Variants of a minibinder against an actinomycete ribonuclease P protein

The target was the ribonuclease P protein component from Actinomycetes: MLPEPYRLHRRTDFARTVRQGRRIGRRDLVVHVLLADGQEANRDHPSIRVGGPRFGLIVSKAVGNAVVRHRVARRLRHICASVAADLPEGADVVLRALPGAADTASDELQRQLRAGLRKLGVLTGSES

The starting design was a minibinder of 64 residues: DRRRVWRFRLKQFPNVKARIEYNEDTKSFFFEVDVEDDDLSEDEVRELISLLLEKFAEIAAELQ

Folding the sequences together gives this model.
């Protein structure tokens, strides 16, 4: 499929998706999950979304200086990669780091992320 | 060139630096937003996420 149909997507479509997405706060993270409309509504034109879930990180000055923010972002990127296989392929996951994230170990941040995703009902049931 | 990186600013958020990475090996996107303000409101976070998803769409179209 040519890219031109994808260019018909508008900012308002994405704003609606974000508004309809789900959010949950943990001690050191806020987890946003956004799913496409869920059905194969786009069978008439192929989705340009490629690969698995997409991840985003938002790190603000509340977390620390630039060095601290870079370190937190690097840790969270690694954590996101570790959970990617357990998410639906159409999921967008955005994490906002809270101030305590700078002082929290990577395995605890991962536990908080997984707990939030589980509470939101988006982890696939490969384990039980 | 296994990773492609785009760095950009958003007019609606002049104190935000954004970067998007595309990993050719995994065919996956990752974005990172550095905010030089103390914090963003929930409405600002939602707007920021919406703008970043729009950028994902633009970049994905260019890669096809």
């Amino acid at each position: 499929m040519l890219p031109e149909p994808y260019r018909l997507h508008r900012r308002t479509d994405f704003a609606r998706t974000v508004r309809q997405g789900r959010r949950i706060g943990r001690r050191d993270l806020v987890v946003h999950v956004l799913l496409a409309d869920g059905q194969e509504a786009n069978r008439d034109h192929p989705s340009i979304r490629v690969g698995g879930p997409r991840f985003g990180l938002i790190v603000s000055k509340a977390v620390g200086n630039a060095v601290v923010r870079h370190r937190v972002a690097r840790r969270l990127r690694h954590i996101c990669a570790s959970v990617a296989a357990d998410l639906p392929e159409g999921a967008d996951v955005v994490l906002r780091a809270l101030p305590g994230a700078a002082d929290t170990a990577s395995d605890e941040l991962q536990r908080q992320l997984r707990a939030g995703l589980r509470k939101l009902g988006v982890l696939t049931g490969s384990e039980s | 060139d296994r990773r492609r990186v785009w760095r950009f600013r958003l007019k609606q958020f002049p104190n935000v630096k954004a970067r998007i990475e595309y990993n050719e090996d995994t065919k996956s996107f990752f974005f990172e937003v550095d905010v030089e303000d103390d914090d963003l409101s929930e409405d600002e976070v939602r707007e920021l996420i919406s703008l970043l998803l729009e950028k994902f769409a633009e970049i994905a179209a260019e890669l096809q």

The site ran along the edge of the target's sheet, from Phe55 to Lys61, where the binder's third strand paired through backbone hydrogen bonds. The binder's helix lay across the sheet face, meeting target Ile58 and Val94, and reached Phe14 and Val18 on a target helix. Target arginines ringed the site. All structures and binding changes here were computed from predicted interfaces, not measured. Each variant was made from, and compared with, the best design so far, called the baseline.

Predicted affinity after Asp37Tyr stood level with that of the starting design. This binder loop residue made a backbone hydrogen bond with target Lys61, and tyrosine kept it. A contact made through the main chain probably asked little of the side chain. The mutation was not kept.

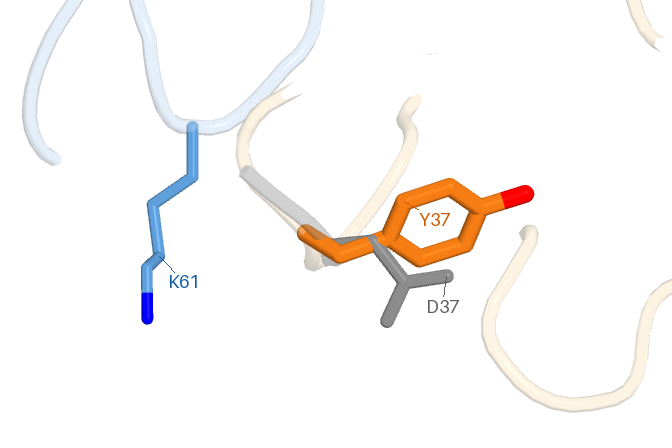
Asp37Tyr beside target Lys61, with the old side chain in gray, the new one in orange and the target in blue. Only one of the repeated predictions is pictured each time, with dashes for its possible hydrogen bonds; the description keeps to bonds found in a majority of the models.

For modelled binding, Leu53Arg was inconsequential, and the baseline stayed. On the binder's helix, leucine had rested against target Phe14 and Asp92. Arginine left Phe14, met target Leu34 and formed a salt bridge with Asp92, but also came close to target Arg54. The attraction may have been cancelled by that repulsion and the lost packing.

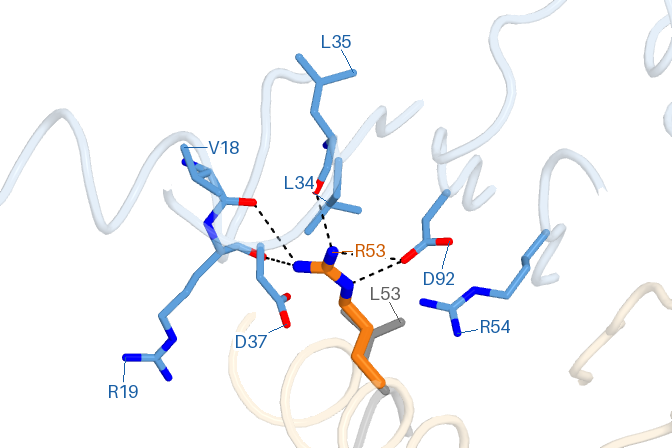
Leu53Arg with target Leu34, Arg54 and Asp92.

Judged against the baseline, the Ser50Glu variant's predicted hold was neither firmer nor looser. The helix serine had touched target Ala15 and hydrogen-bonded to its backbone, whereas glutamate lay against target Val18. That hydrogen bond therefore seemed replaceable. The starting design remained the baseline.

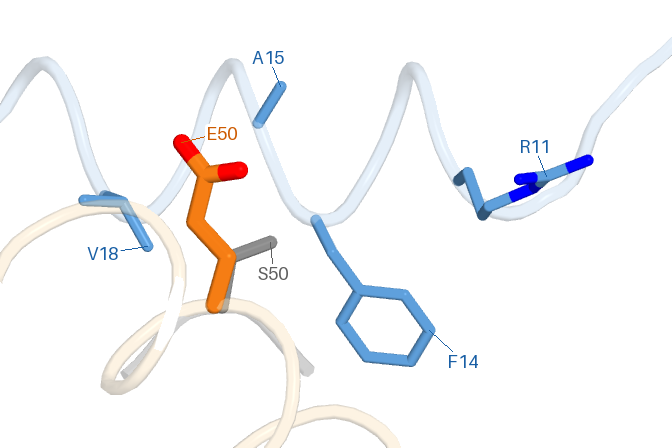
Ser50Glu with target Arg11, Phe14, Ala15 and Val18.

For Ser50Ala/Leu53Tyr/Phe56Leu, the computed verdict was a gain. Along the binder's helix, Ala50 gave up the hydrogen bond to target Ala15 and only grazed Val18. Tyr53 kept leucine's contacts with target Phe14 and Asp92 and added Arg54, while Leu56 packed against that arginine as phenylalanine had. A tyrosine ring with its polar tip plausibly suited this mix of aromatic and charged neighbours, but no variant isolated any of the three mutations. All were carried into the new baseline.

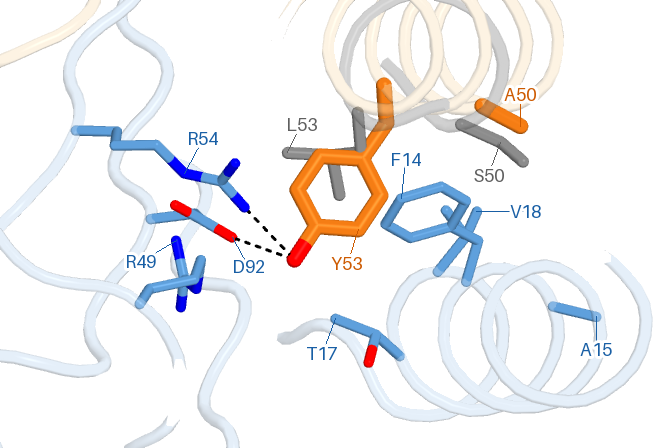
Leu53Tyr and Ser50Ala with target Phe14, Ala15, Val18, Arg54 and Asp92.

With Phe31Ala, affinity was predicted to fall sharply. In the binder's pairing strand, Phe31 had hydrogen-bonded to the backbone of target Phe55 and Leu57 while covering Gly56 and Val94. Alanine preserved the bonds but lost the packing. Glycine leaves a hollow on a sheet face that an aromatic ring can fill, and leaving it empty was probably costly in this background. Phe31 was retained.

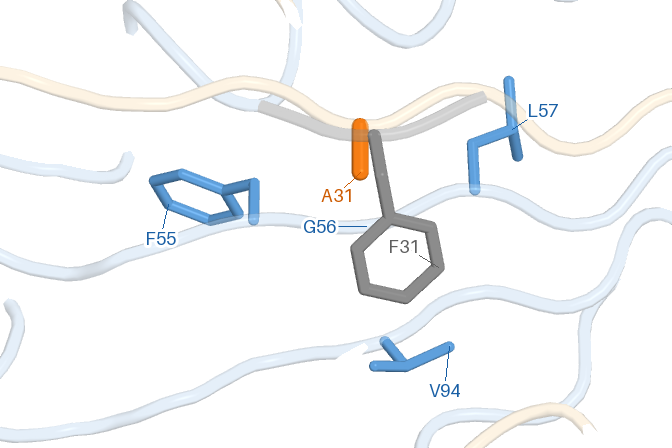
Phe31Ala with target Phe55, Gly56, Leu57 and Val94.

Carrying Arg46Leu, the modelled complex appeared more stable than the baseline. The arginine on the binder's helix had placed its positive charge near target Arg23. Leucine instead packed against Arg23 and target Val18. Relief of repulsion, added nonpolar contact or both could account for the gain, and Leu46 joined the baseline.

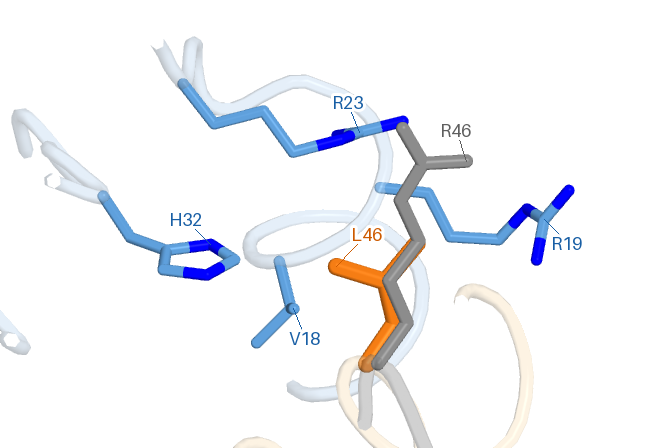
Arg46Leu with target Val18, Arg19, Arg23 and His32.

Computed affinity after Val45Asn/Glu54Asp/Ala61Val matched that of the baseline. All three sat on the binder's helix. Asn45 still lay against target Arg96, and Asp54 against target Arg11 and Phe14. Ala61 had only skimmed target Leu2 and Arg7, and valine found no lasting partner. The main contacts survived, which probably explains the even result, and the set was not adopted.

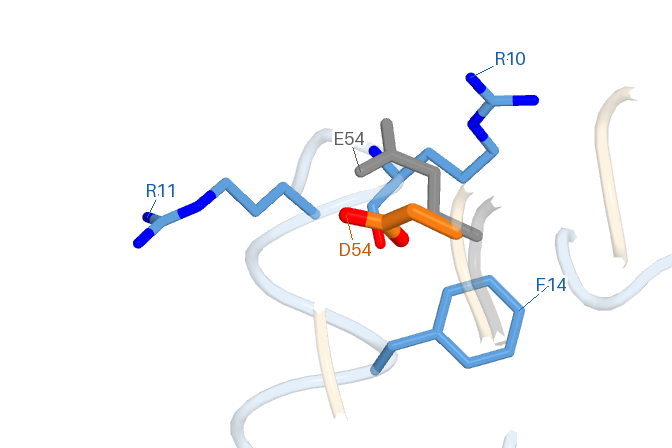
Glu54Asp with target Arg10, Arg11 and Phe14.

For predicted binding, Phe29Glu/Asp37Tyr/Asp38Glu was very harmful. In the pairing strand, Phe29 had brushed target Arg54 and Phe55, and glutamate actually gained a salt bridge to the first and a backbone hydrogen bond to the second. Both loop positions remained in faint contact with target Lys61 but drew away from Ser60, and binder Leu56 lost its packing against target Arg54. That loss may have contributed, though the contacts did not clearly explain so large a drop. Asp37Tyr alone had been neutral earlier, which cast suspicion on the other two without separating them. The variant was discarded.

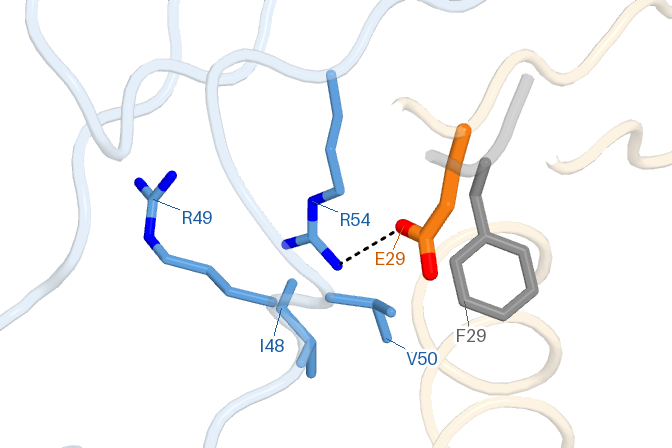
Phe29Glu with target Ile48, Arg49, Val50 and Arg54.

Against the baseline, the Phe31Ala/Val33Ala/Val45Thr variant's modelled grip was about the same. Both strand alanines kept their backbone hydrogen bonds, but Ala31 lost the packing against target Gly56 and Val94, and Ala33 that against target Ile58. On the binder's helix, Thr45 made lighter contact with target Arg96 than valine had. These losses did not explain the tie, given how badly Phe31Ala had fared alone. The accompanying mutations, or the Leu46 now present, may have compensated. The baseline was unchanged.

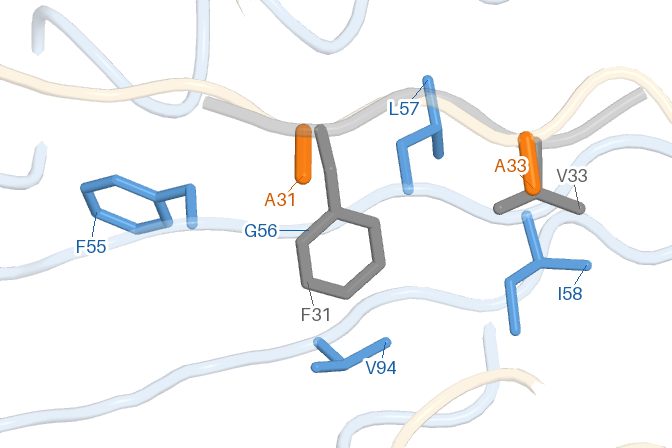
Phe31Ala and Val33Ala with target Phe55, Gly56, Leu57, Ile58 and Val94.

On Arg3Gln, the computed verdict was neutral. Arg3, in the binder's first strand, had sat near target Arg77, and glutamine made no steady contact. Removing this pairing of like charges brought no evident benefit, perhaps because it was peripheral, and the mutation was left out.

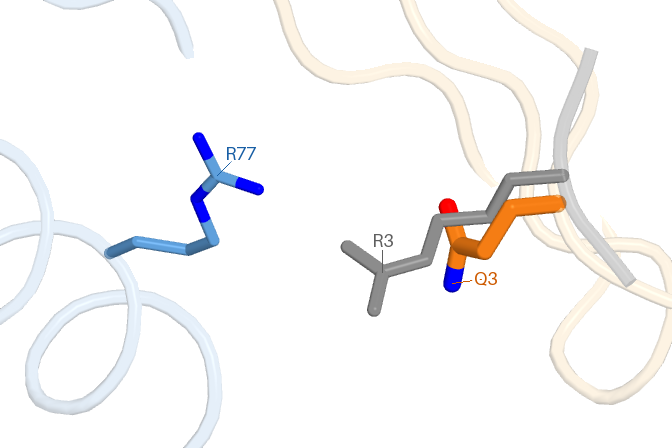
Arg3Gln with target Arg77.

With Leu51Gln, affinity was expected to stay put. The helix leucine had only just reached target Arg11, and glutamine did not engage the target. There was apparently little to lose here, and the baseline kept leucine.

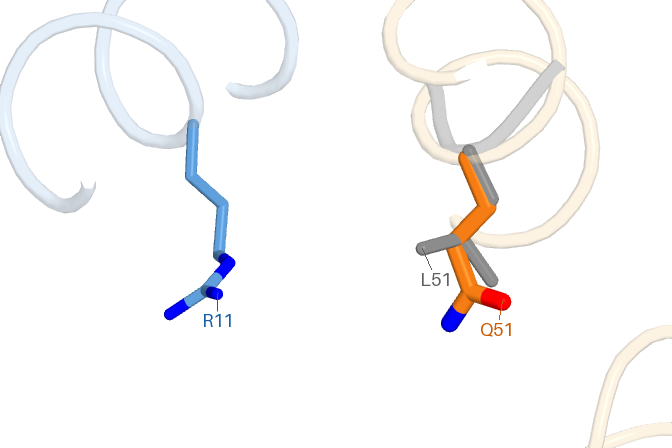
Leu51Gln with target Arg11.

Carrying Glu36Asp, the predicted complex appeared as stable as the baseline. The binder's loop glutamate had lightly touched target Lys61, whereas aspartate formed salt bridges with both Lys61 and target Arg69. Charge pairs on a surface compete with water, which may be why they added so little. The mutation was not carried forward.

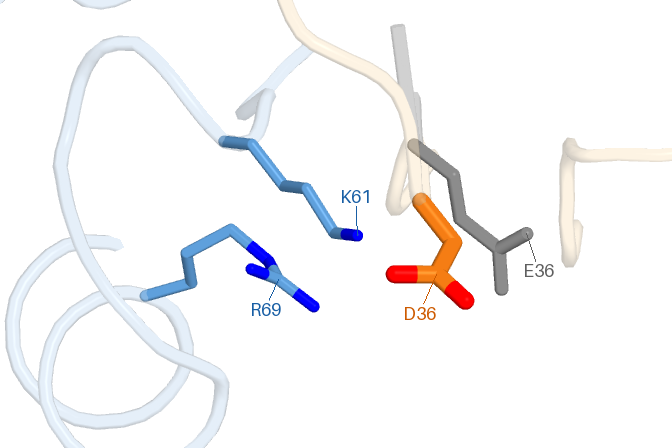
Glu36Asp with target Lys61 and Arg69.

Modelled affinity after Glu36His stood level with the baseline. Histidine made only glancing contact with target Lys61 and Arg69. With glutamate, aspartate and histidine faring alike, this loop position seemed to care little about charge, and Glu36 stayed.

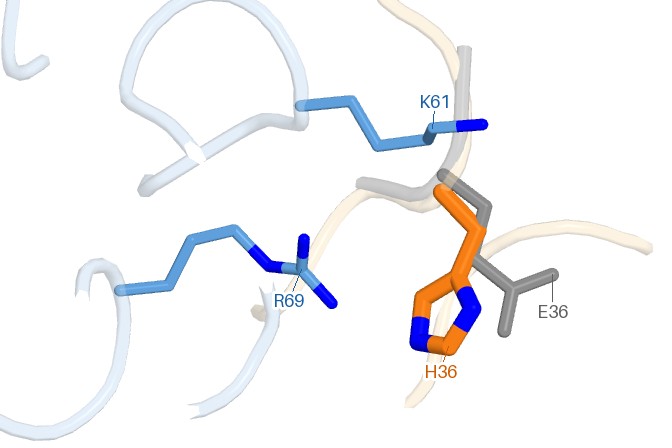
Glu36His with target Lys61 and Arg69.

For computed binding, Ala60Arg made no real difference. The helix alanine had no steady partner, and arginine only skirted the target stretch from Arg49 to Gly52. Elsewhere, binder Phe29 and Phe31 picked up target Pro53, while the helix lost contacts with target Arg11, Val18 and Arg54. Gains and losses may have balanced, and the variant was set aside.

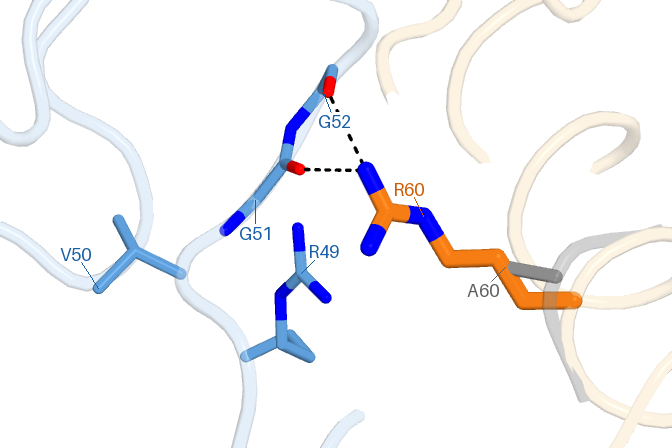
Ala60Arg with target Arg49, Val50, Gly51 and Gly52.

Judged against the baseline, the Leu56Ala variant's predicted hold was looser. The helix leucine had leaned on target Arg54, as the original phenylalanine did, and alanine lost that contact. The position seemed to need enough nonpolar bulk to reach the arginine's long side chain, so Leu56 remained.

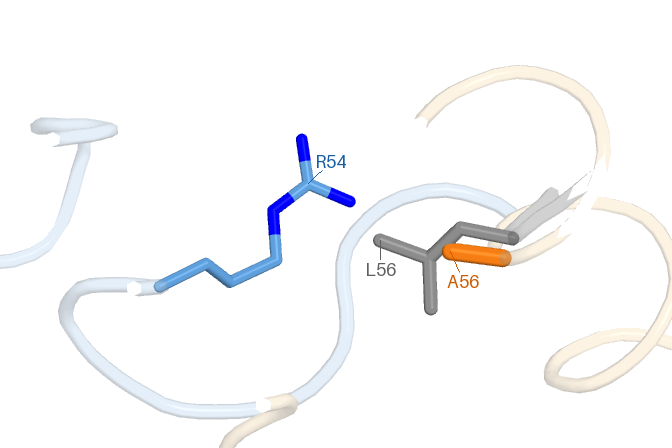
Leu56Ala with target Arg54.

For Val33Ala, the predicted verdict was a gain. Like valine, alanine in the pairing strand hydrogen-bonded to the backbone of target Leu57 and Val59 and packed against Ile58, while binder Glu32 lost a contact with target Ala73. The contacts did not explain the improvement, although a smaller side chain might have let the strands settle together more comfortably. Such a benefit could also have helped offset Phe31Ala in the earlier triple variant. Ala33 was kept.

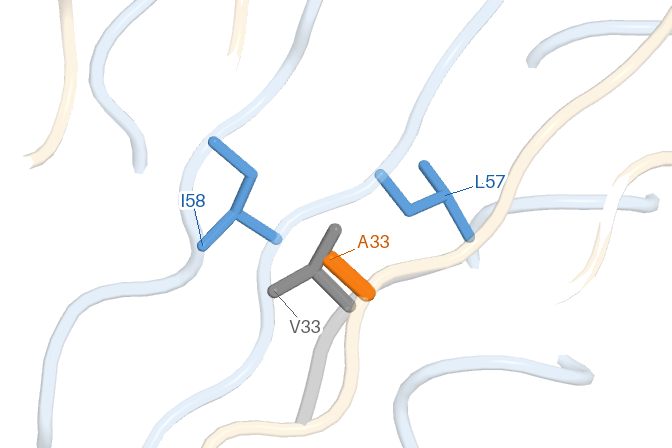
Val33Ala with target Leu57 and Ile58.

The best design overall carried Val33Ala/Arg46Leu/Ser50Ala/Leu53Tyr/Phe56Leu. Its interface was modelled with confidence, and its predicted binding was far better than that of the start. Its sequence was: DRRRVWRFRLKQFPNVKARIEYNEDTKSFFFEADVEDDDLSEDEVLELIALLYEKLAEIAAELQ

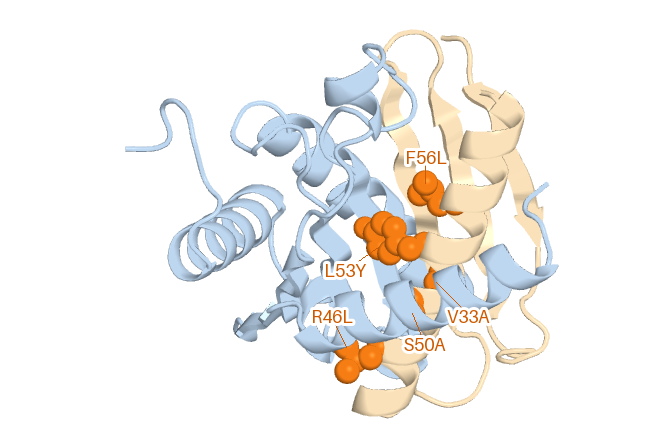
The whole final complex, with the target in pale blue, the binder in pale orange and side chains that differ from the start as orange spheres.

For this target, the predictions favored a binder strand paired with the sheet edge through the backbone of positions 31, 33 and 35. They favored phenylalanine at 31, over target Gly56 and Val94, and alanine at 33, beside target Ile58. On the binder's helix, they preferred leucine to arginine at 46, near target Val18 and Arg23, and leucine to alanine at 56, against target Arg54. Binder Ala50 and Tyr53, both beside target Phe14, were supported only as a set with Leu56. Binder Phe30 and Ile49 supplied further packing, and Glu21, Glu32, Asp34 and Glu42 paired with target arginines, though none of these was varied.

The predictions argued against trimming binder positions 31 or 56 to alanine on their own, placing a positive charge at 46, or combining Phe29Glu/Asp37Tyr/Asp38Glu. New salt bridges from binder positions 36 and 53 brought no computed gain. Basic as this site was, the modelled improvements came with uncharged side chains of suitable size along the paired strand and the helix.